# Fitting a nanobody to an XRE family regulator

How does a binder grip a surface where oily and charged groups sit side by side? This site, on an XRE family transcriptional regulator from the Rhizobium/Agrobacterium group, is mostly helical and mixes tyrosines and small nonpolar residues with lysines and glutamates. A binder has to cover the former without stranding the charges of the latter.

Target sequence: MSKSLSSAEHEQLIRMITRKRHAAGYTQEYVSKAIGQHQSYMAKLETGQRRLDVVEYIAISKVIGFDPAAELQVLATQFDLASFRG

Starting nanobody: QVQLVESGGGLVQAGGSLKVSCAASGRTSSINVTAWFRQAPGKEREFVSGIFSDGSTHYADSVKGRFTISRDNTKNTVSLQMDSLKPEDTAVYYCAAVVRLPGSSSPFAIEVYWGQGTQVTVSS

Backbone model:
């Protein structure tokens, strides 16, 4: 089992995905199975128990039905990189 | 390459029933799930119901108990029976198929195909 990621930036990404899933009316189990994963995949993702790479992100965006590039642009304006060198 | 054609839309009074159907052709053996979505004017498209190749079904909370998805194994057709219809169910209903792409080593290699949609109008 992958360890949780705890960064604020990861949490913002996951919250955006969760919001899109809820707004469109999907269950976690439906999205998990639609992308060919075990039915618990989305639940683990949404509780911070697994990493999300770009290929997974794109597959989720296709199933849920959102523009993955536009949503990343929004997130990028929200990320605080002030501590990057600290 | 999967083609989807919806049919069965129309005008119905609130409280009534309507059945929409989605006929699939092409490489239908690659379909993982066939699902119904709907979009009202000025709103985002939303999930309604889906049926997986293993027969399991899923419904949006707003339609549970009123809508029933089913598949006819001999005709490659997925249908949505809509009972107890409300004016807020008015929308263009779209059929979609999520397929696994052949020849990819990635488990996330998927594509989504869409039909043209069928109008459902529920009058008050």
């Amino acid at each position: 089992m992958s360890k949780s990621l705890s960064s604020a930036e990861h949490e913002q990404l996951i919250r955006m995905i969760t919001r899109k899933r809820h707004a469109a009316g999907y269950t976690q189990e439906y999205v998990s199975k639609a992308i060919g994963q075990h039915q618990s995949y989305m639940a683990k993702l949404e509780t911070g128990q697994r990493r999300l790479d770009v290929v997974e992100y794109i597959a989720i965006s296709k199933v849920i039905g959102f523009d993955p590039a536009a949503e990343l642009q929004v997130l990028a304006t929200q990320f605080d990189l002030a501590s990057f060198r600290g | 390459q999967v083609q989807l054609v919806e049919s069965g839309g129309g005008l119905v009074q609130a409280g009534g029933s309507l059945k929409v159907s989605c006929a699939a052709s092409g490489r239908t053996s690659s379909i993982n799930v066939t699902a119904w979505f709907r979009q009202a004017p000025g709103k985002e498209r939303e999930f309604v119901s889906g049926i997986f190749s293993d027969g399991s079904t899923h419904y949006a909370d707003s339609v549970k108990g009123r809508f029933t998805i089913s598949r006819d194994n001999t005709k490659n057709t997925v249908s949505l029976q809509m009972d107890s219809l409300k004016p807020e169910d008015t929308a263009v209903y779209y059929c979609a198929a999520v397929v696994r792409l052949p020849g990819s080593s990635s488990p996330f290699a998927i594509e989504v195909y869409w039909g043209q949609g069928t109008q459902v109008t529920v009058s008050s």

All structures and binding outcomes here come from a model's predictions, not from measurement. Numbering runs sequentially along each chain, without an antibody scheme, and CDR1 to CDR3 are the nanobody's variable loops. Each candidate makes one replacement in the baseline, the best design so far.

## 1. N32D

What happens when the binder's CDR1 asparagine becomes aspartate?

Prediction: Binding is weaker. N32 hydrogen-bonds to the backbone of target K33 and A34, whereas D32 holds no lasting contact. Aspartate has a similar shape but cannot donate hydrogen bonds, which may be what this backbone needs.

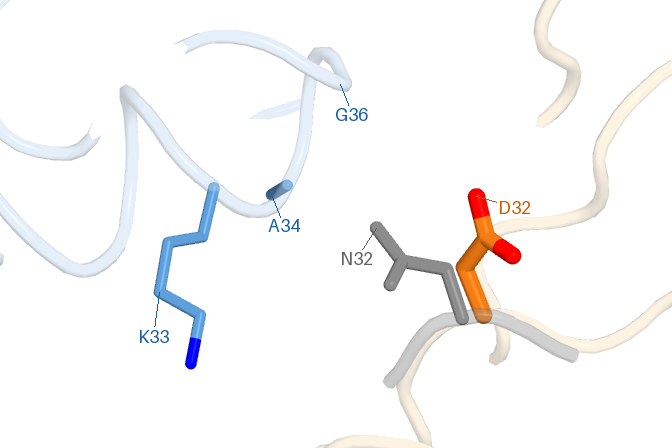
N32D beside target K33, A34 and G36, with the old side chain gray, the new one orange and target residues blue. The close-ups each come from a single predicted structure, whose polar contacts are dashed; only those that persist from model to model count as bonds in the text.

## 2. I110R

How does arginine fare in place of this CDR3 isoleucine?

Prediction: The candidate is far less likely to bind, and the model cannot place it reliably. I110 rests against target A59 and makes a backbone hydrogen bond with target K62. A long, charged side chain probably suits that nonpolar contact poorly.

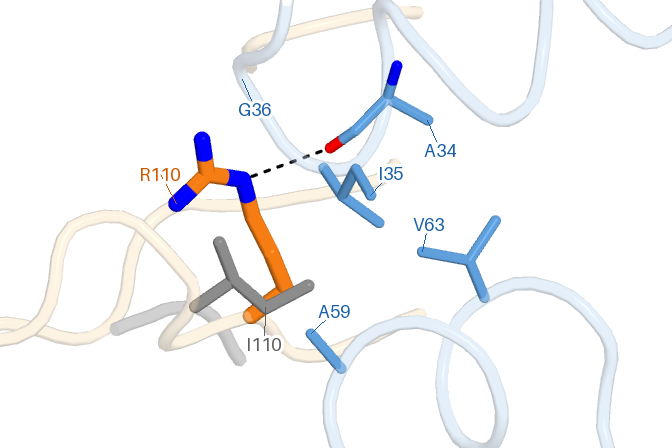
I110R with target A34, I35, A59 and V63.

## 3. D54I

Can isoleucine stand in for aspartate in CDR2?

Prediction: Binding is much weaker, with no dependable pose. D54 forms a salt bridge with target K33, and isoleucine has no charge to offer that lysine.

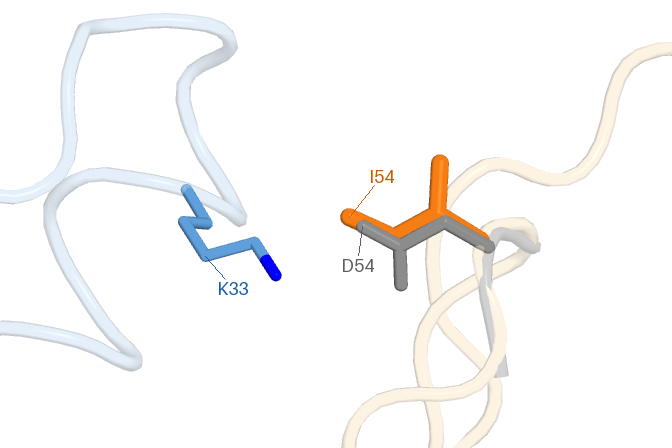
D54I and target K33, with the variant laid onto the baseline pose.

## 4. F108V

What does shrinking this CDR3 phenylalanine to valine do?

Prediction: The model finds binding less likely. F108 spreads across target I35, Q37, Y41, E56 and A59. V108 instead touches target I58 and A59, with a backbone hydrogen bond to K62.

The wider interface shifts too. Binder A35, F47 and P107 pick up target Y30, G25 and V55 respectively, while binder H58 leaves target Y30 and binder V112 leaves target K62. Valine seems too small to replace the ring.

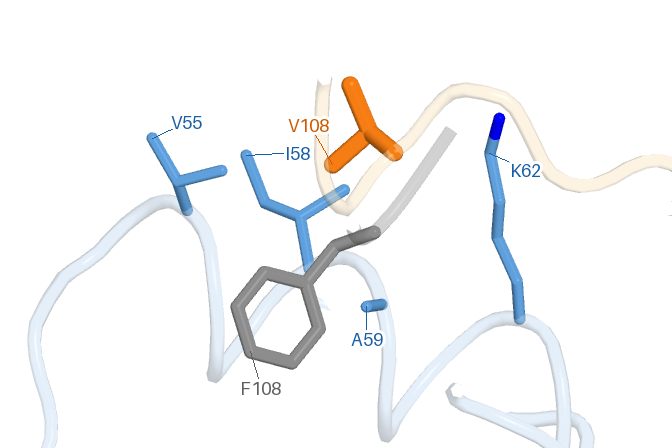
F108V with target V55, I58, A59 and K62, the old binder laid onto the new pose.

## 5. F52N

How does the binder respond to asparagine at this CDR2 position?

Prediction: Binding weakens sharply, and no trustworthy pose emerges. F52 lies against target Y30, K33 and A34. Asparagine may give up that packing without supplying anything in return.

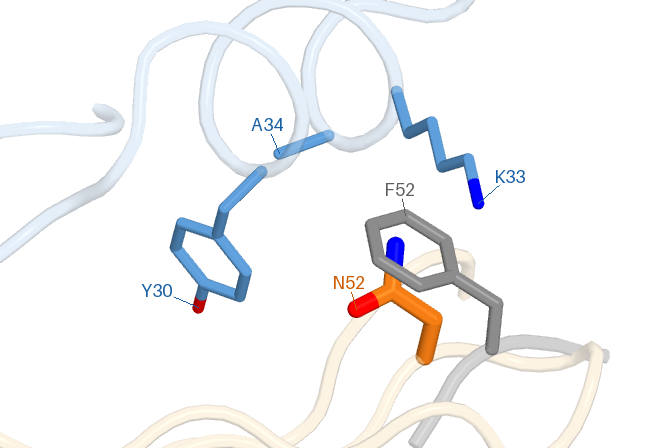
F52N with target Y30, K33 and A34.

## 6. D54E

Does lengthening the CDR2 aspartate to glutamate matter?

Prediction: Binding is essentially unchanged, and the baseline keeps D54. E54 makes the same salt bridge with target K33, suggesting that this flexible lysine accommodates either length of acid.

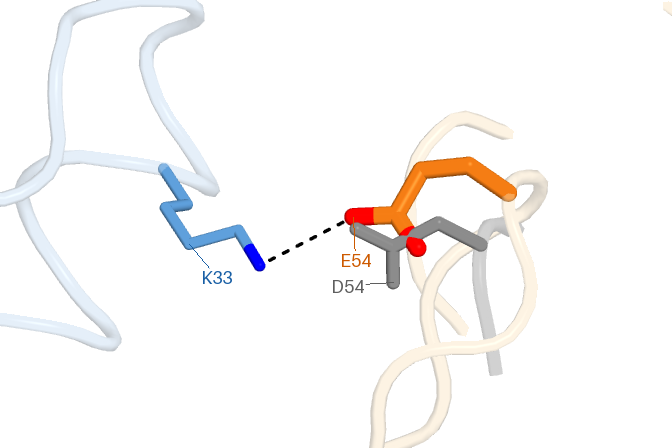
D54E beside target K33.

## 7. D54L

What about leucine at the same position?

Prediction: This candidate is much less likely to bind. As with isoleucine, the partner for target K33 disappears and the pose becomes uncertain. Leucine resembles aspartate in shape, so charge appears to be the deciding property.

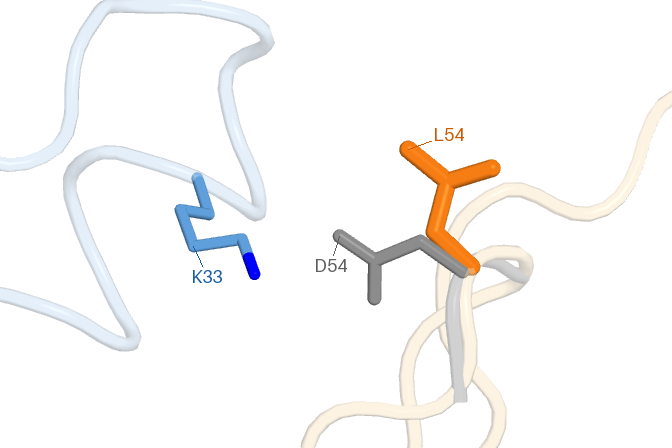
D54L and target K33, with the variant laid onto the baseline pose.

## 8. I110Y

How does an aromatic ring do at CDR3 position 110?

Prediction: Binding is far weaker, and the model settles on no convincing arrangement. Where isoleucine meets target A59, tyrosine may be too bulky or the wrong shape.

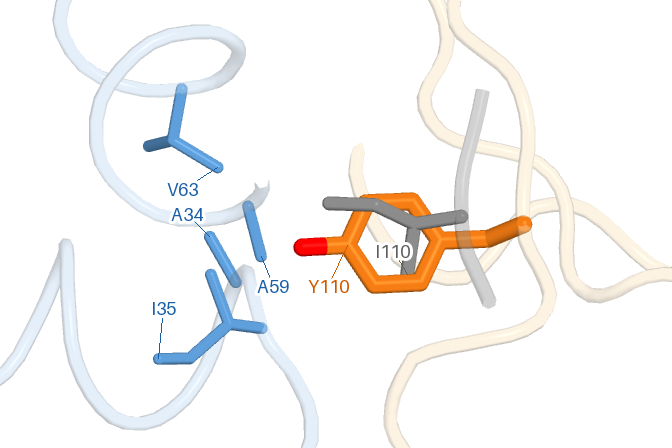
I110Y with target A34, I35, A59 and V63.

## 9. N32Y

What follows from putting tyrosine at CDR1 position 32?

Prediction: Binding becomes less likely. Y32 leans on target A34 but loses asparagine's hydrogen bonds to the target backbone. The packing apparently falls short of replacing them.

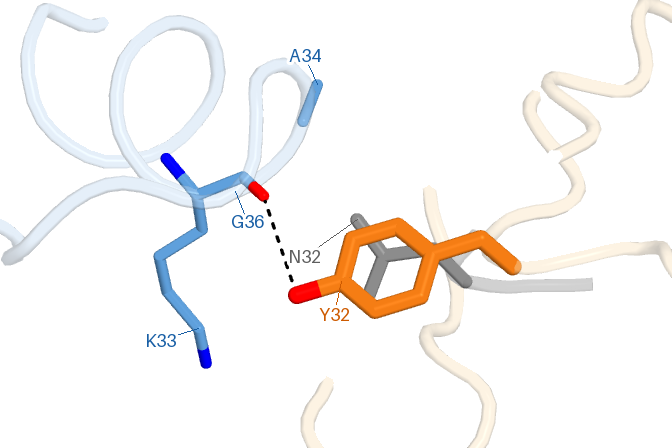
N32Y with target K33, A34 and G36.

## 10. N32S

Can serine take that asparagine's place?

Prediction: Binding is much weaker, without a reliable pose. Serine can donate a hydrogen bond but may be too short to reach the backbone of target K33 and A34. The contacts do not explain why it fares worse than aspartate or tyrosine.

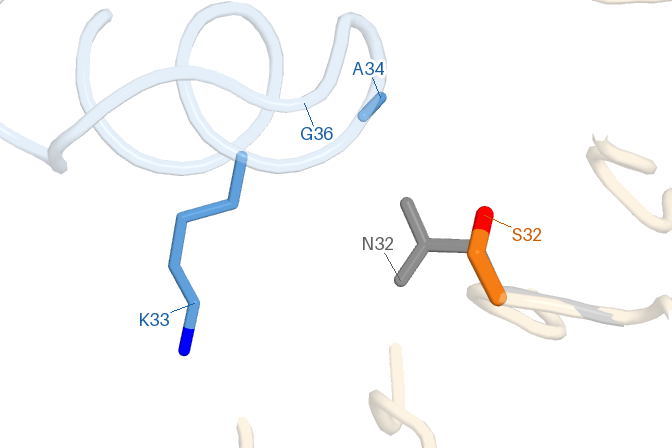
N32S with target K33, A34 and G36.

## 11. H58Y

What changes when the CDR2 histidine becomes tyrosine?

Prediction: Binding is stronger, and H58Y enters the baseline. H58 sits against target E29 and Y30. Y58 keeps those contacts, reaches target K33 and adds a hydrogen bond to E29. Its longer ring and hydroxyl plausibly suit this partly aromatic, partly charged patch.

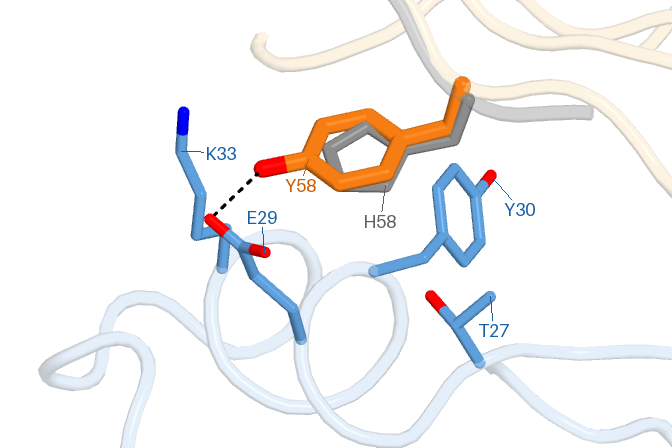
H58Y with target T27, E29, Y30 and K33.

## 12. S56R

How does arginine perform in place of this CDR2 serine?

Prediction: The candidate is far less likely to bind than the new baseline, and its placement is uncertain. S56 hydrogen-bonds to target K33. Arginine brings bulk and positive charge toward that lysine, so crowding or repulsion may be responsible.

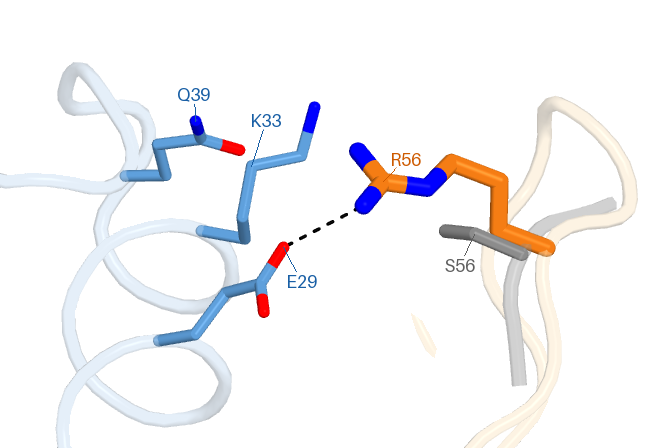
S56R with target E29, K33 and Q39.

## 13. I110G

What if glycine removes the side chain at position 110?

Prediction: Binding weakens greatly, leaving no credible pose. Glycine could still make the backbone hydrogen bond to target K62, but it offers no side chain to target A59 and may loosen CDR3. Excess bulk therefore cannot explain every loss here.

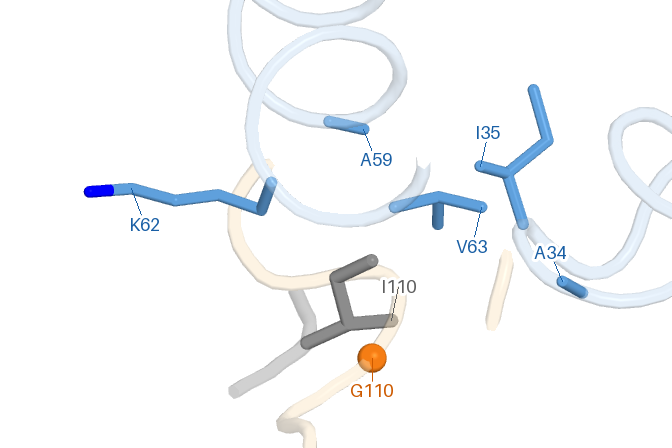
I110G with target A34, I35, A59, K62 and V63.

## 14. F52D

How does aspartate compare with phenylalanine at CDR2 position 52?

Prediction: Binding is much stronger, and F52D joins H58Y in the baseline. The ring's contacts with target Y30 and A34 go, and D52 touches only target K33.

Binder N32 and V98 now pack against target A34, and binder V33 against target K33. Meanwhile, target K33 loses its contact with binder Y58, its hydrogen bond with binder S56 and its backbone hydrogen bond with binder N32.

Removing the ring may let the neighbors settle closer, but size alone cannot explain the gain, given asparagine's result. Negative charge near target K33 may help, although D52 shows no salt bridge. Asparagine was also tried before H58Y, so the comparison does not isolate charge.

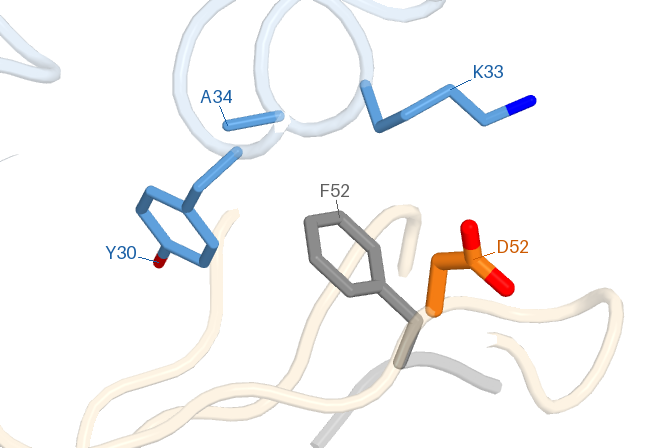
F52D with target Y30, K33 and A34.

## 15. I110D

What does aspartate do at CDR3 position 110?

Prediction: The model rates binding as far less likely and finds no dependable pose. Although target K62 is nearby, isoleucine's side chain meets nonpolar A59, where an acid would probably be costly to bury.

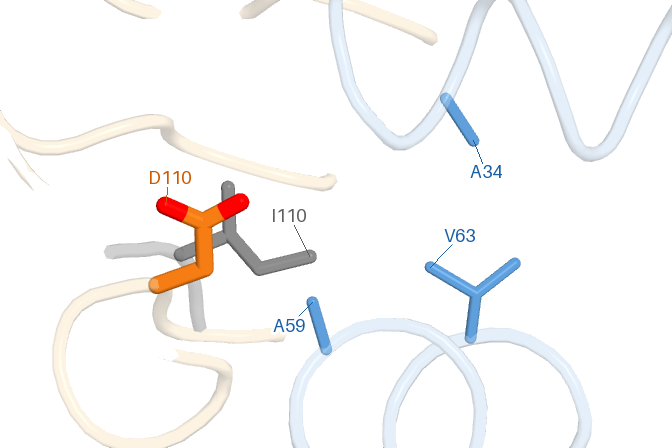
I110D with target A34, A59 and V63, the variant laid onto the baseline pose.

## 16. V112E

What is the effect of exchanging this CDR3 valine for glutamate?

Prediction: Binding is far weaker, and the pose is unresolved. V112 packs against target K62, which already has a salt bridge with binder E111. Valine may be covering the lysine's hydrocarbon stem, a role poorly suited to a second acid.

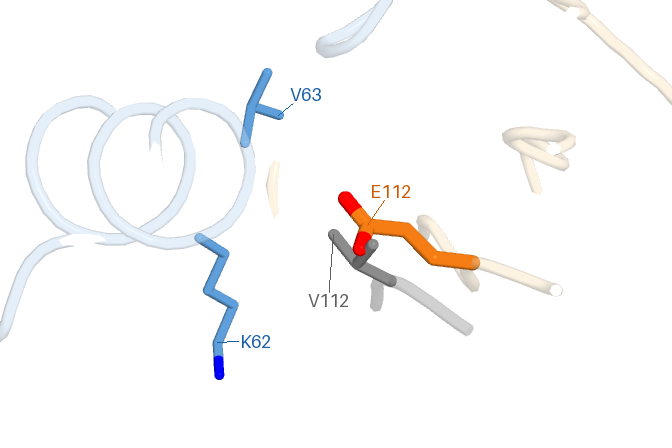
V112E with target K62 and V63.

## 17. F108Y

What does adding a hydroxyl to the CDR3 phenylalanine do?

Prediction: Binding is weaker, so F108 stays. In this baseline it contacts target Q37, Y41, V55, E56 and A59. Y108 trades Y41 for I35 and hydrogen-bonds to Q37 and E56. Those bonds may not repay the cost of taking water from the hydroxyl and shifting the ring, though the contacts alone do not settle this.

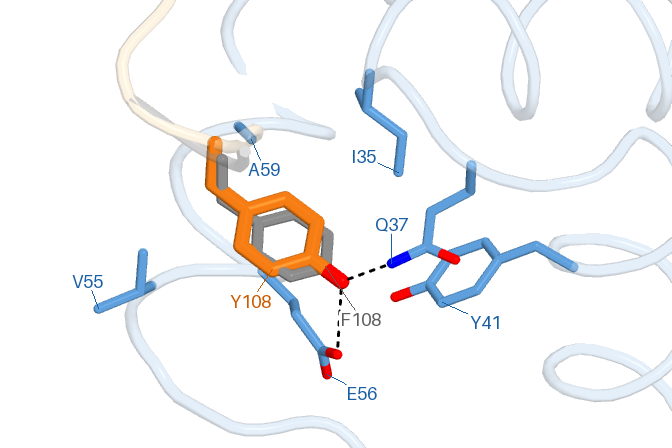
F108Y with target I35, Q37, Y41, V55, E56 and A59.

## What the predictions favor

The best design carries H58Y and F52D. The model is confident of its interface and finds it far more likely to bind than the starting nanobody.

Final sequence: QVQLVESGGGLVQAGGSLKVSCAASGRTSSINVTAWFRQAPGKEREFVSGIDSDGSTYYADSVKGRFTISRDNTKNTVSLQMDSLKPEDTAVYYCAAVVRLPGSSSPFAIEVYWGQGTQVTVSS

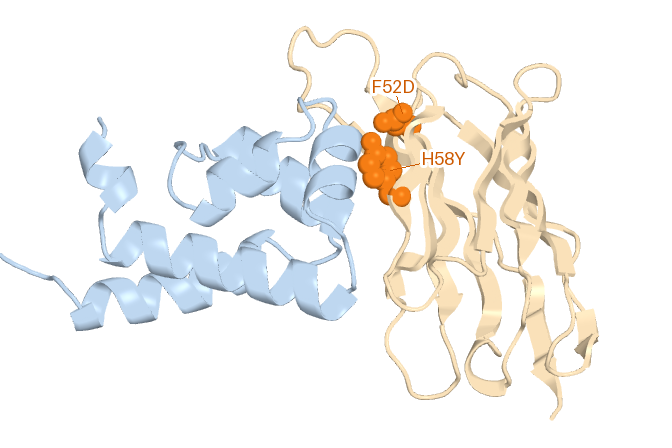
The final complex, with the target pale blue, the binder pale orange and side chains that differ from the start as orange spheres.

Around target K33, the predictions favor acidic partners: aspartate at binder position 52, and aspartate or glutamate at 54. Tyrosine at 58 suits target E29 and Y30, while asparagine at 32 hydrogen-bonds to the backbone of target A34. Framework F37 and F47 cover target Y26, though neither was varied.

In CDR3, the predictions favor nonpolar side chains of particular shapes: phenylalanine at 108 across the patch around target Y41 and V55, isoleucine at 110 against target A59, and valine at 112 against target K62, beside the salt bridge from binder E111.

They argue against nonpolar replacements at 54, arginine at 56, neutral asparagine at 52 and every tested departure from N32, F108, I110 and V112. Neither a nearby lysine nor an extra hydrogen bond is enough to justify a polar replacement: each side chain should match the part of the target it actually faces.